Student: The target is a bacterial protein containing a ferritin-like diiron domain. Its sequence is: MHSVTLDHDTAAKRNDNMTRYTFDKQAVLAVLNRILEAELTGVVKYTHFSFMIFGLNRLPLVTWFREQANESLLHAHEVGEMITNIGESPSFALDSLKVGAESQDTMEILRASLAHEEHALSLYRELVDLVKDKSIMLEEFARKMIATEEMHCGEVDKMIRQPGL

The starting design is an 84-residue minibinder: MFRGGRKPTKEELEEMLAEAKEGVEILRKLVETESEKILLETAEMNVREAEENIDDPDANVYFPLKIALGLIAFFISVKKRRKQ

Modelled complex:
Amino acid sequence: MHSVTLDHDTAAKRNDNMTRYTFDKQAVLAVLNRILEAELTGVVKYTHFSFMIFGLNRLPLVTWFREQANESLLHAHEVGEMITNIGESPSFALDSLKVGAESQDTMEILRASLAHEEHALSLYRELVDLVKDKSIMLEEFARKMIATEEMHCGEVDKMIRQPGL
Amino acid sequence: MFRGGRKPTKEELEEMLAEAKEGVEILRKLVETESEKILLETAEMNVREAEENIDDPDANVYFPLKIALGLIAFFISVKKRRKQ
């Protein structure tokens, strides 16, 4: 009910929040929508990367990127379910994130992948900060995703293996 | 759809491809924003990969088809949940 007038008093809004959630619902929704955006971006980017790998490392990297694209899609569905579980509708904006011609240089693709995974990791950490001690469901979800994204970052970093980093 | 389990047969893969092609046509009629166009184009890329390789015994078209079908389902779900 977003069209109601300012005649709604603060007590009515506080009562609705107290009956179901102790966390800041609007702040949590904003982070969940950004996570959804990041996960959908992952589906798009990893699909593109899987078509751009050439040379001796093609087969294992294409396999990995397709698995990651599918995993990101599963996560997008899960985040969408979390958003509807708190009574909201999913929203995302991909038009501000450039998804276009990527380098065919494998190392540039891997660095872009690492940056993406680190961005997703930072969003899940933000979610934990908003919901710890306030929602077991959202905290457990976020902690599971942090563990998953830390493993992904580690795997991509091993693929890069840059001296001096 | 995303739960894994028994590996699909060739006939099941062909059914997934036909469903995904029909789903892309539906999405084309629903796209309104650049964000939605990006999701449509990604689904189209995965359908094209699957269609080009479905008869190659060494290709794994299952993941492209799952990605396409999942994107289609996600897109339609979001369009149905528009706020009032």

What does the site look like?

Tutor: It spans a helical surface and a neighboring loop. The target offers hydrophobic side chains such as Leu40, Val44, Pro90, Phe92 and Leu94, alongside polar ones such as Thr47, Arg66 and His77. The binder faces them with its second and third helices. All structures and binding effects here are computed, not measured.

Student: Does p.Phe2Lys+p.Ile67Lys improve binding to the target?

Tutor: No, predicted binding is far worse, and the variant cannot be placed reliably on the target. Binder Phe2, in a loop, has no lasting contact, while Ile67, on the third helix, rests against target Ala69 and Asn70. A charge in that packed spot may be costly, but the two substitutions are not separated.

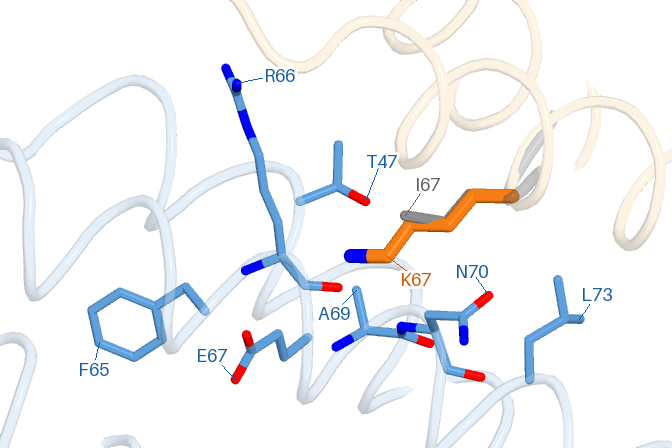
The p.Ile67Lys substitution is laid onto the earlier pose near target Arg66, Ala69 and Asn70, with the old side chain gray, the new one orange and target residues blue. Here and below, any dashes link polar atoms that lie close in one sampled model; some don't hold up in repeat predictions, and the text doesn't count them.

Student: Briefly: p.Phe74Met and binding?

Tutor: It impairs predicted binding. Binder Phe74, on the third helix, sits against target Leu36, Leu40 and His77. Methionine keeps Leu40 and His77 and reaches Ala76, but loses Leu36. A broad, rigid ring probably fills this space better than a flexible chain.

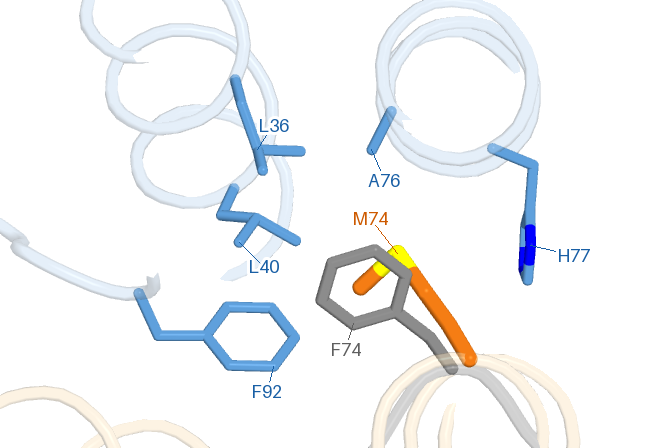
The p.Phe74Met substitution is shown with target Leu36, Leu40, Ala76 and His77.

Student: I'm curious whether p.Gly70Trp leaves the target bound more firmly than the running best does.

Tutor: No, much less firmly in the prediction. The backbone of binder Gly70 hydrogen-bonds to target His77. Tryptophan meets target Leu73 and Leu74 instead, and that bond disappears, as does the contact of binder Leu39 with target Leu40. Having no side chain likely lets the third helix lie close to the target here.

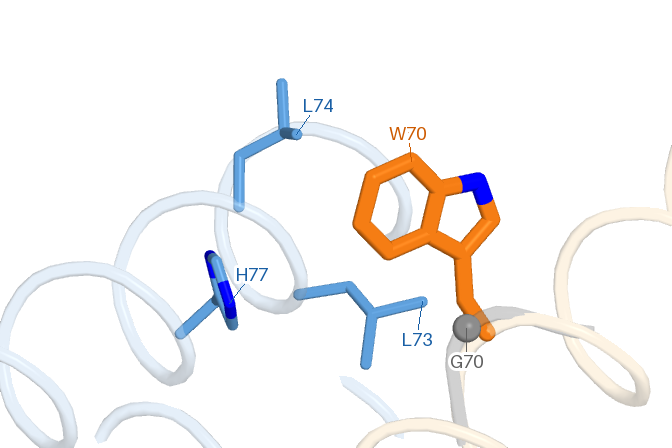
The p.Gly70Trp substitution is shown with target Leu73, Leu74 and His77.

Student: Does p.Phe2His+p.Ser77Asn make this binder stickier to the target?

Tutor: Yes, it is predicted to be stickier, and it becomes the running best. Binder position 2 has no lasting contact with either side chain. On the third helix, Ser77 has none either, and Asn77 only grazes target Glu81. The contacts do not really explain the gain, and neither substitution can take the credit alone.

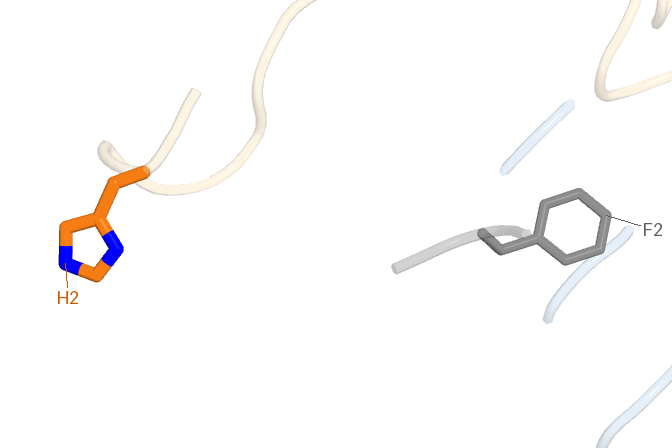
The p.Phe2His substitution is shown with the old binder laid onto the new pose and no target residue near enough to draw.

Student: Tell me whether the p.Gln84Leu variant gains or loses affinity for the target.

Tutor: Neither; predicted affinity is about unchanged, so Gln84 stays. This is the binder's last residue, and neither side chain settles against the target. Extra hydrophobicity presumably has nothing to cover there.

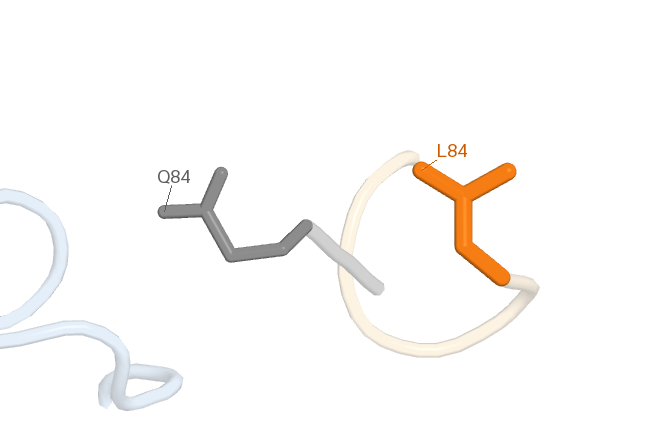
The p.Gln84Leu substitution is shown with the old binder laid onto the new pose and no target residue near enough to draw.

Student: Would p.Arg81Trp likely compromise the binder's hold on the target?

Tutor: Unlikely; the hold is predicted to tighten, and this becomes the running best. Binder Arg81, late in the third helix, only brushes target Thr84 and Ser89. Tryptophan lies against target Gly80, Glu81, Thr84 and Pro90 and makes a backbone hydrogen bond with Ser89. Binder Val78 also gains contact with target Phe92. The flat ring seems well suited to the surface where the target's helix gives way to its loop.

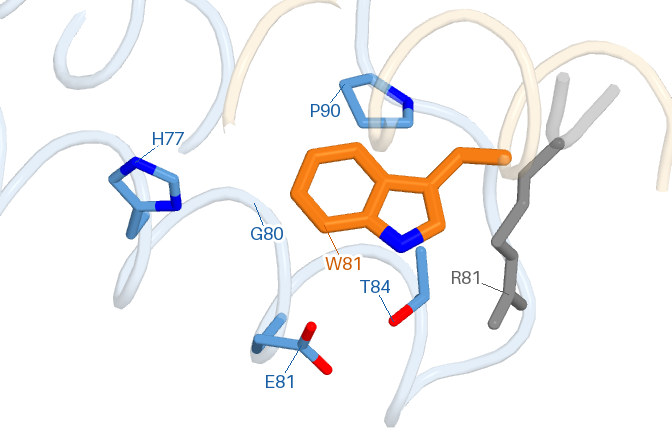
The p.Arg81Trp substitution is shown with target Gly80, Glu81, Thr84 and Pro90.

Student: Does p.Ala73Ser improve binding to the target?

Tutor: No, it is roughly neutral in the prediction, and Ala73 stays. Either small side chain on the binder's third helix just skims target His77, and the added hydroxyl shows no hydrogen bond to the target.

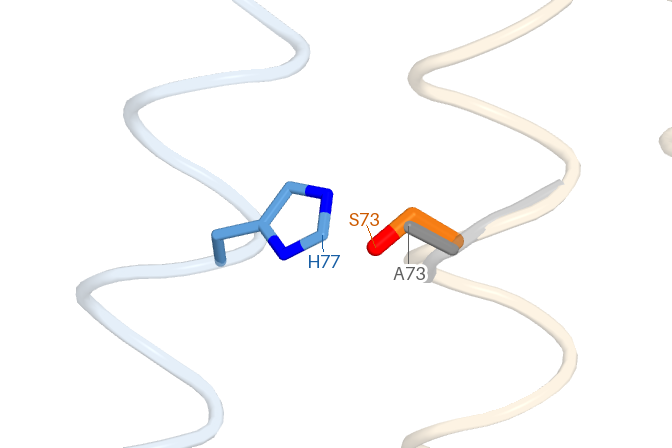
The p.Ala73Ser substitution is shown with target His77.

Student: Briefly: p.Val78Phe and binding?

Tutor: It improves predicted binding and joins the running best. Binder Val78, a helical turn before Trp81, contacts target Phe92, whereas phenylalanine covers both Pro90 and Phe92. Binder Ile67 also picks up target Arg66. Aromatic rings sit well against proline and other aromatics, which plausibly explains the gain.

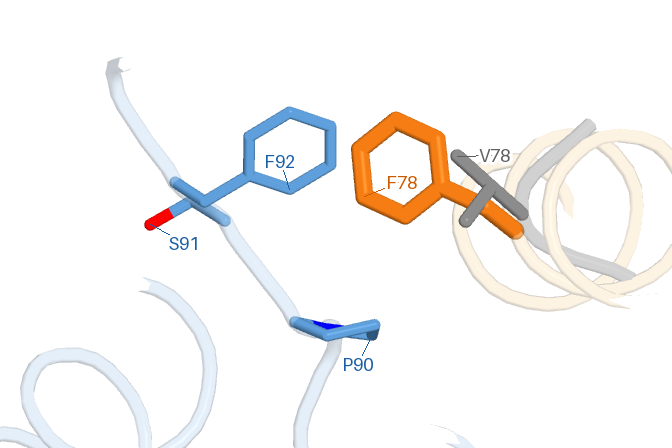
The p.Val78Phe substitution is shown with target Pro90, Ser91 and Phe92.

Student: I'd appreciate your view on whether p.Ser35Phe leaves the target bound more firmly than the running best does.

Tutor: No, less firmly as modelled. Binder Ser35, on the second helix, nestles against target Phe92 and Leu94 and hydrogen-bonds to the Leu94 backbone. Phenylalanine additionally reaches target Leu40 and Leu97 but cannot make that bond. Nearby, binder Ile38 trades target Leu94 for Leu97, and binder Leu39 loses target Leu40 and Phe92. The added bulk seems to disturb its neighbors while giving up a polar anchor.

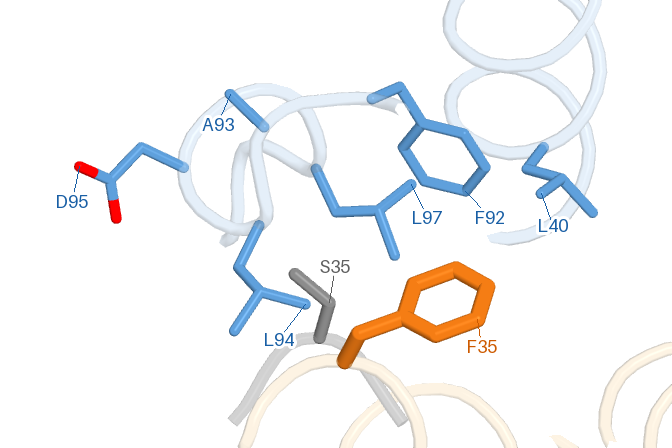
The p.Ser35Phe substitution is shown with target Leu40, Phe92, Leu94 and Leu97.

Student: Does p.Leu39Phe make this binder stickier to the target?

Tutor: No, it is predicted to be less sticky. Binder Leu39, on the second helix, fits among target Leu40, Phe92 and Leu94. Phenylalanine loses Leu94, while binder Thr42 parts from target Val44 and binder Phe74 from target Phe92. Both side chains are hydrophobic, so shape is the likely problem.

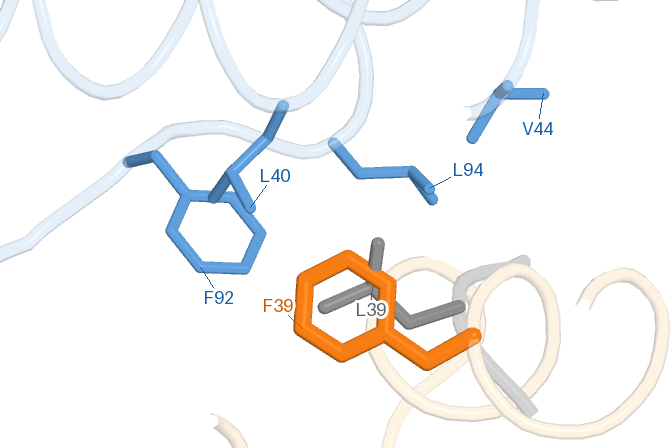
The p.Leu39Phe substitution is shown with target Leu40, Val44, Phe92 and Leu94.

Student: Tell me whether the p.Trp81Arg+p.Arg82Gln variant gains or loses affinity for the target.

Tutor: It loses predicted affinity. Binder Arg81 forms a salt bridge with target Glu81 and keeps Thr84 and Pro90, but lacks tryptophan's contact with Gly80 and its bond with Ser89. Binder Gln82 drops the hydrogen bond that Arg82 makes to the target's Pro90 backbone. The loss agrees with the earlier preference for tryptophan, although each substitution's share is unknown.

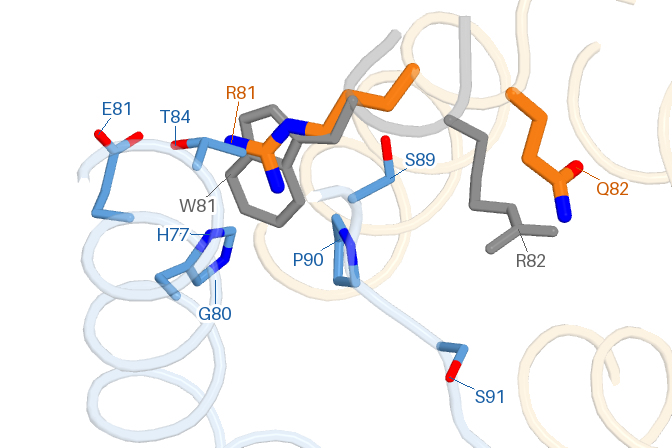
The p.Trp81Arg+p.Arg82Gln substitutions are shown with target Gly80, Glu81, Thr84, Ser89 and Pro90.

Student: Would p.Glu49Asn likely compromise the binder's hold on the target?

Tutor: Unlikely; the predicted hold stays about the same, and Glu49 is kept. This residue on the binder's second helix leans on target Phe51 and forms a salt bridge with target Arg66. Asparagine retains only Phe51. The bridge apparently adds little, perhaps because water competes for both charges.

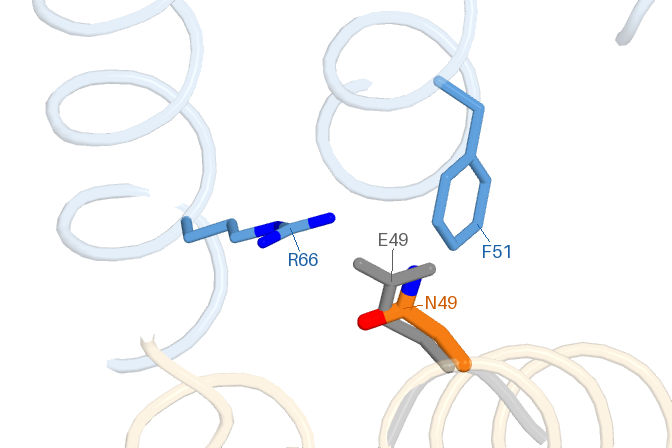
The p.Glu49Asn substitution is shown with target Phe51 and Arg66.

Student: Does p.Ser35Ile+p.Asn46Thr improve binding to the target?

Tutor: No, it makes predicted binding much worse. Binder Ile35 still meets target Phe92 and Leu94, but the hydrogen bond to the Leu94 backbone is gone. Further along the second helix, Thr46 touches target Phe51 and gives up the hydrogen bond that Asn46 makes to target Thr47. Binder Ile38 and Leu39 both lose target Leu94, and Leu39 also loses Phe92, despite new contacts elsewhere. Removing both polar anchors may shift the helix, though the blame cannot be divided.

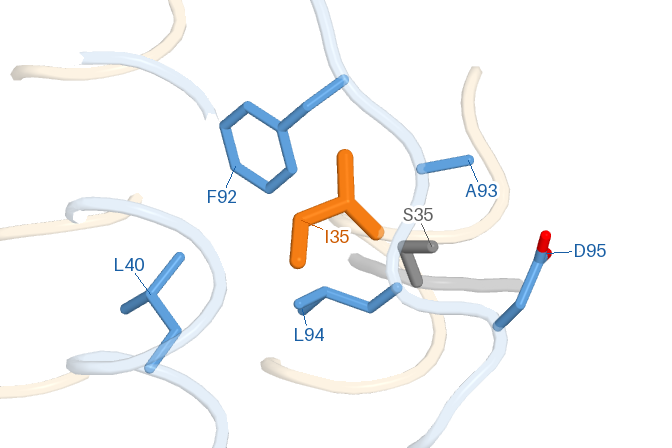
The p.Ser35Ile substitution is shown with target Leu40, Phe92 and Leu94.

Student: Briefly: p.Phe78Ser and binding?

Tutor: It impairs binding in the model. Where binder Phe78 covers target Pro90 and Phe92, serine scarcely reaches Phe92. Binder Leu39 also loses target Leu40, binder Trp81 loses target Glu81, and binder Arg82 loses its bond to the target's Pro90 backbone. The ring probably steadies the surrounding contacts as well as making its own.

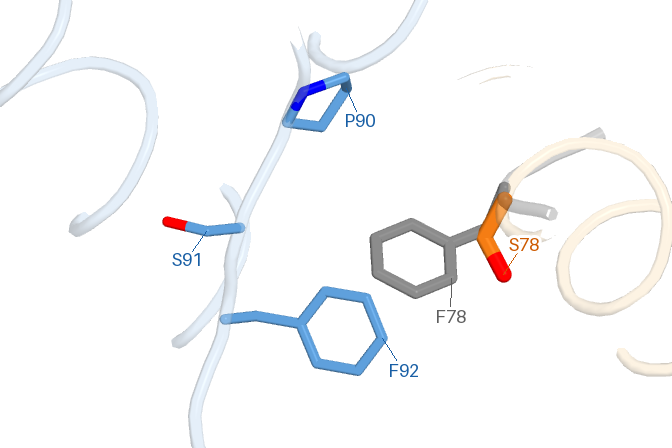
The p.Phe78Ser substitution is shown with target Pro90, Ser91 and Phe92.

Student: I'm curious whether p.Phe78Asn+p.Trp81Met leaves the target bound more firmly than the running best does.

Tutor: No, far less firmly by prediction. Binder Asn78 makes only glancing contact with target Pro90 and Phe92. Binder Met81 keeps target Thr84 and Pro90 but loses Gly80, Glu81 and the bond with Ser89. The binder's Arg82 hydrogen bond and its Leu39 contact with target Leu40 vanish too. The substitutions come together, but the result fits a preference for large rings at both positions.

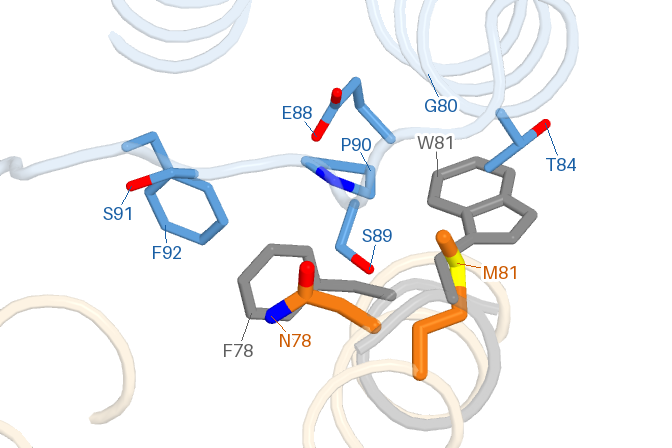
The p.Phe78Asn+p.Trp81Met substitutions are shown with target Gly80, Thr84, Ser89, Pro90 and Phe92.

Student: Does p.Arg82Lys make this binder stickier to the target?

Tutor: No, it is predicted to be about equally sticky, so Arg82 stays. At the end of the binder's third helix, either residue hydrogen-bonds to the target's Pro90 backbone. A long, positively charged donor seems sufficient.

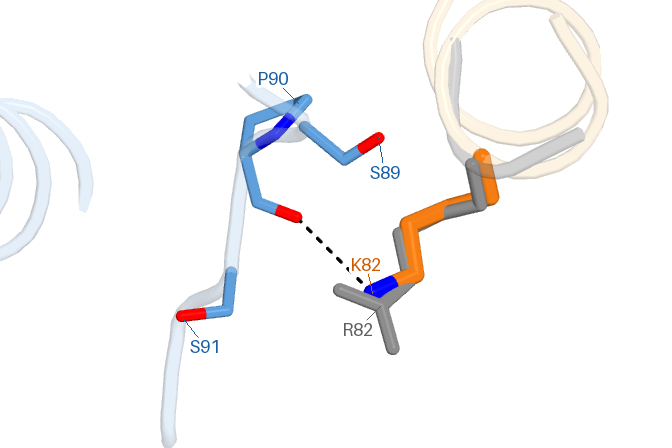
The p.Arg82Lys substitution is shown with target Ser89, Pro90 and Ser91.

Student: Which candidate is best overall?

Tutor: The one carrying p.Phe2His+p.Ser77Asn+p.Val78Phe+p.Arg81Trp. It is predicted to bind far better than the starting design, with a confidently modelled interface. Its sequence is: MHRGGRKPTKEELEEMLAEAKEGVEILRKLVETESEKILLETAEMNVREAEENIDDPDANVYFPLKIALGLIAFFINFKKWRKQ

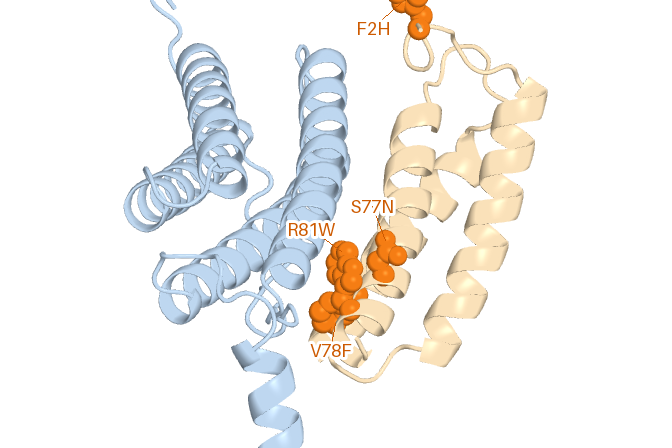
The final complex is shown with the target pale blue, the binder pale orange and the side chains that differ from the start as orange spheres.

Student: So what does this target want from a binder?

Tutor: The predictions favor aromatic side chains along the binder's third helix: Phe74 against target Leu36, Leu40 and His77, Phe78 over Pro90 and Phe92, and Trp81 across Gly80, Thr84 and Pro90. They also favor a close fit, with binder Gly70 beside target His77, binder Leu39 in the hydrophobic cluster, and the small binder Ser35 bonding to the target's Leu94 backbone. Binder Ile67 and Asn46 look worth keeping, though each is changed only in a pair.

Binder positions 49, 73 and 84 tolerate the alternatives tried, and position 82 accepts arginine or lysine. The predictions argue against bulky rings at binder positions 35, 39 and 70, against trading the rings at 74, 78 and 81 for smaller or more flexible side chains, and against giving up hydrogen bonds at 35 and 70 for extra hydrophobic surface.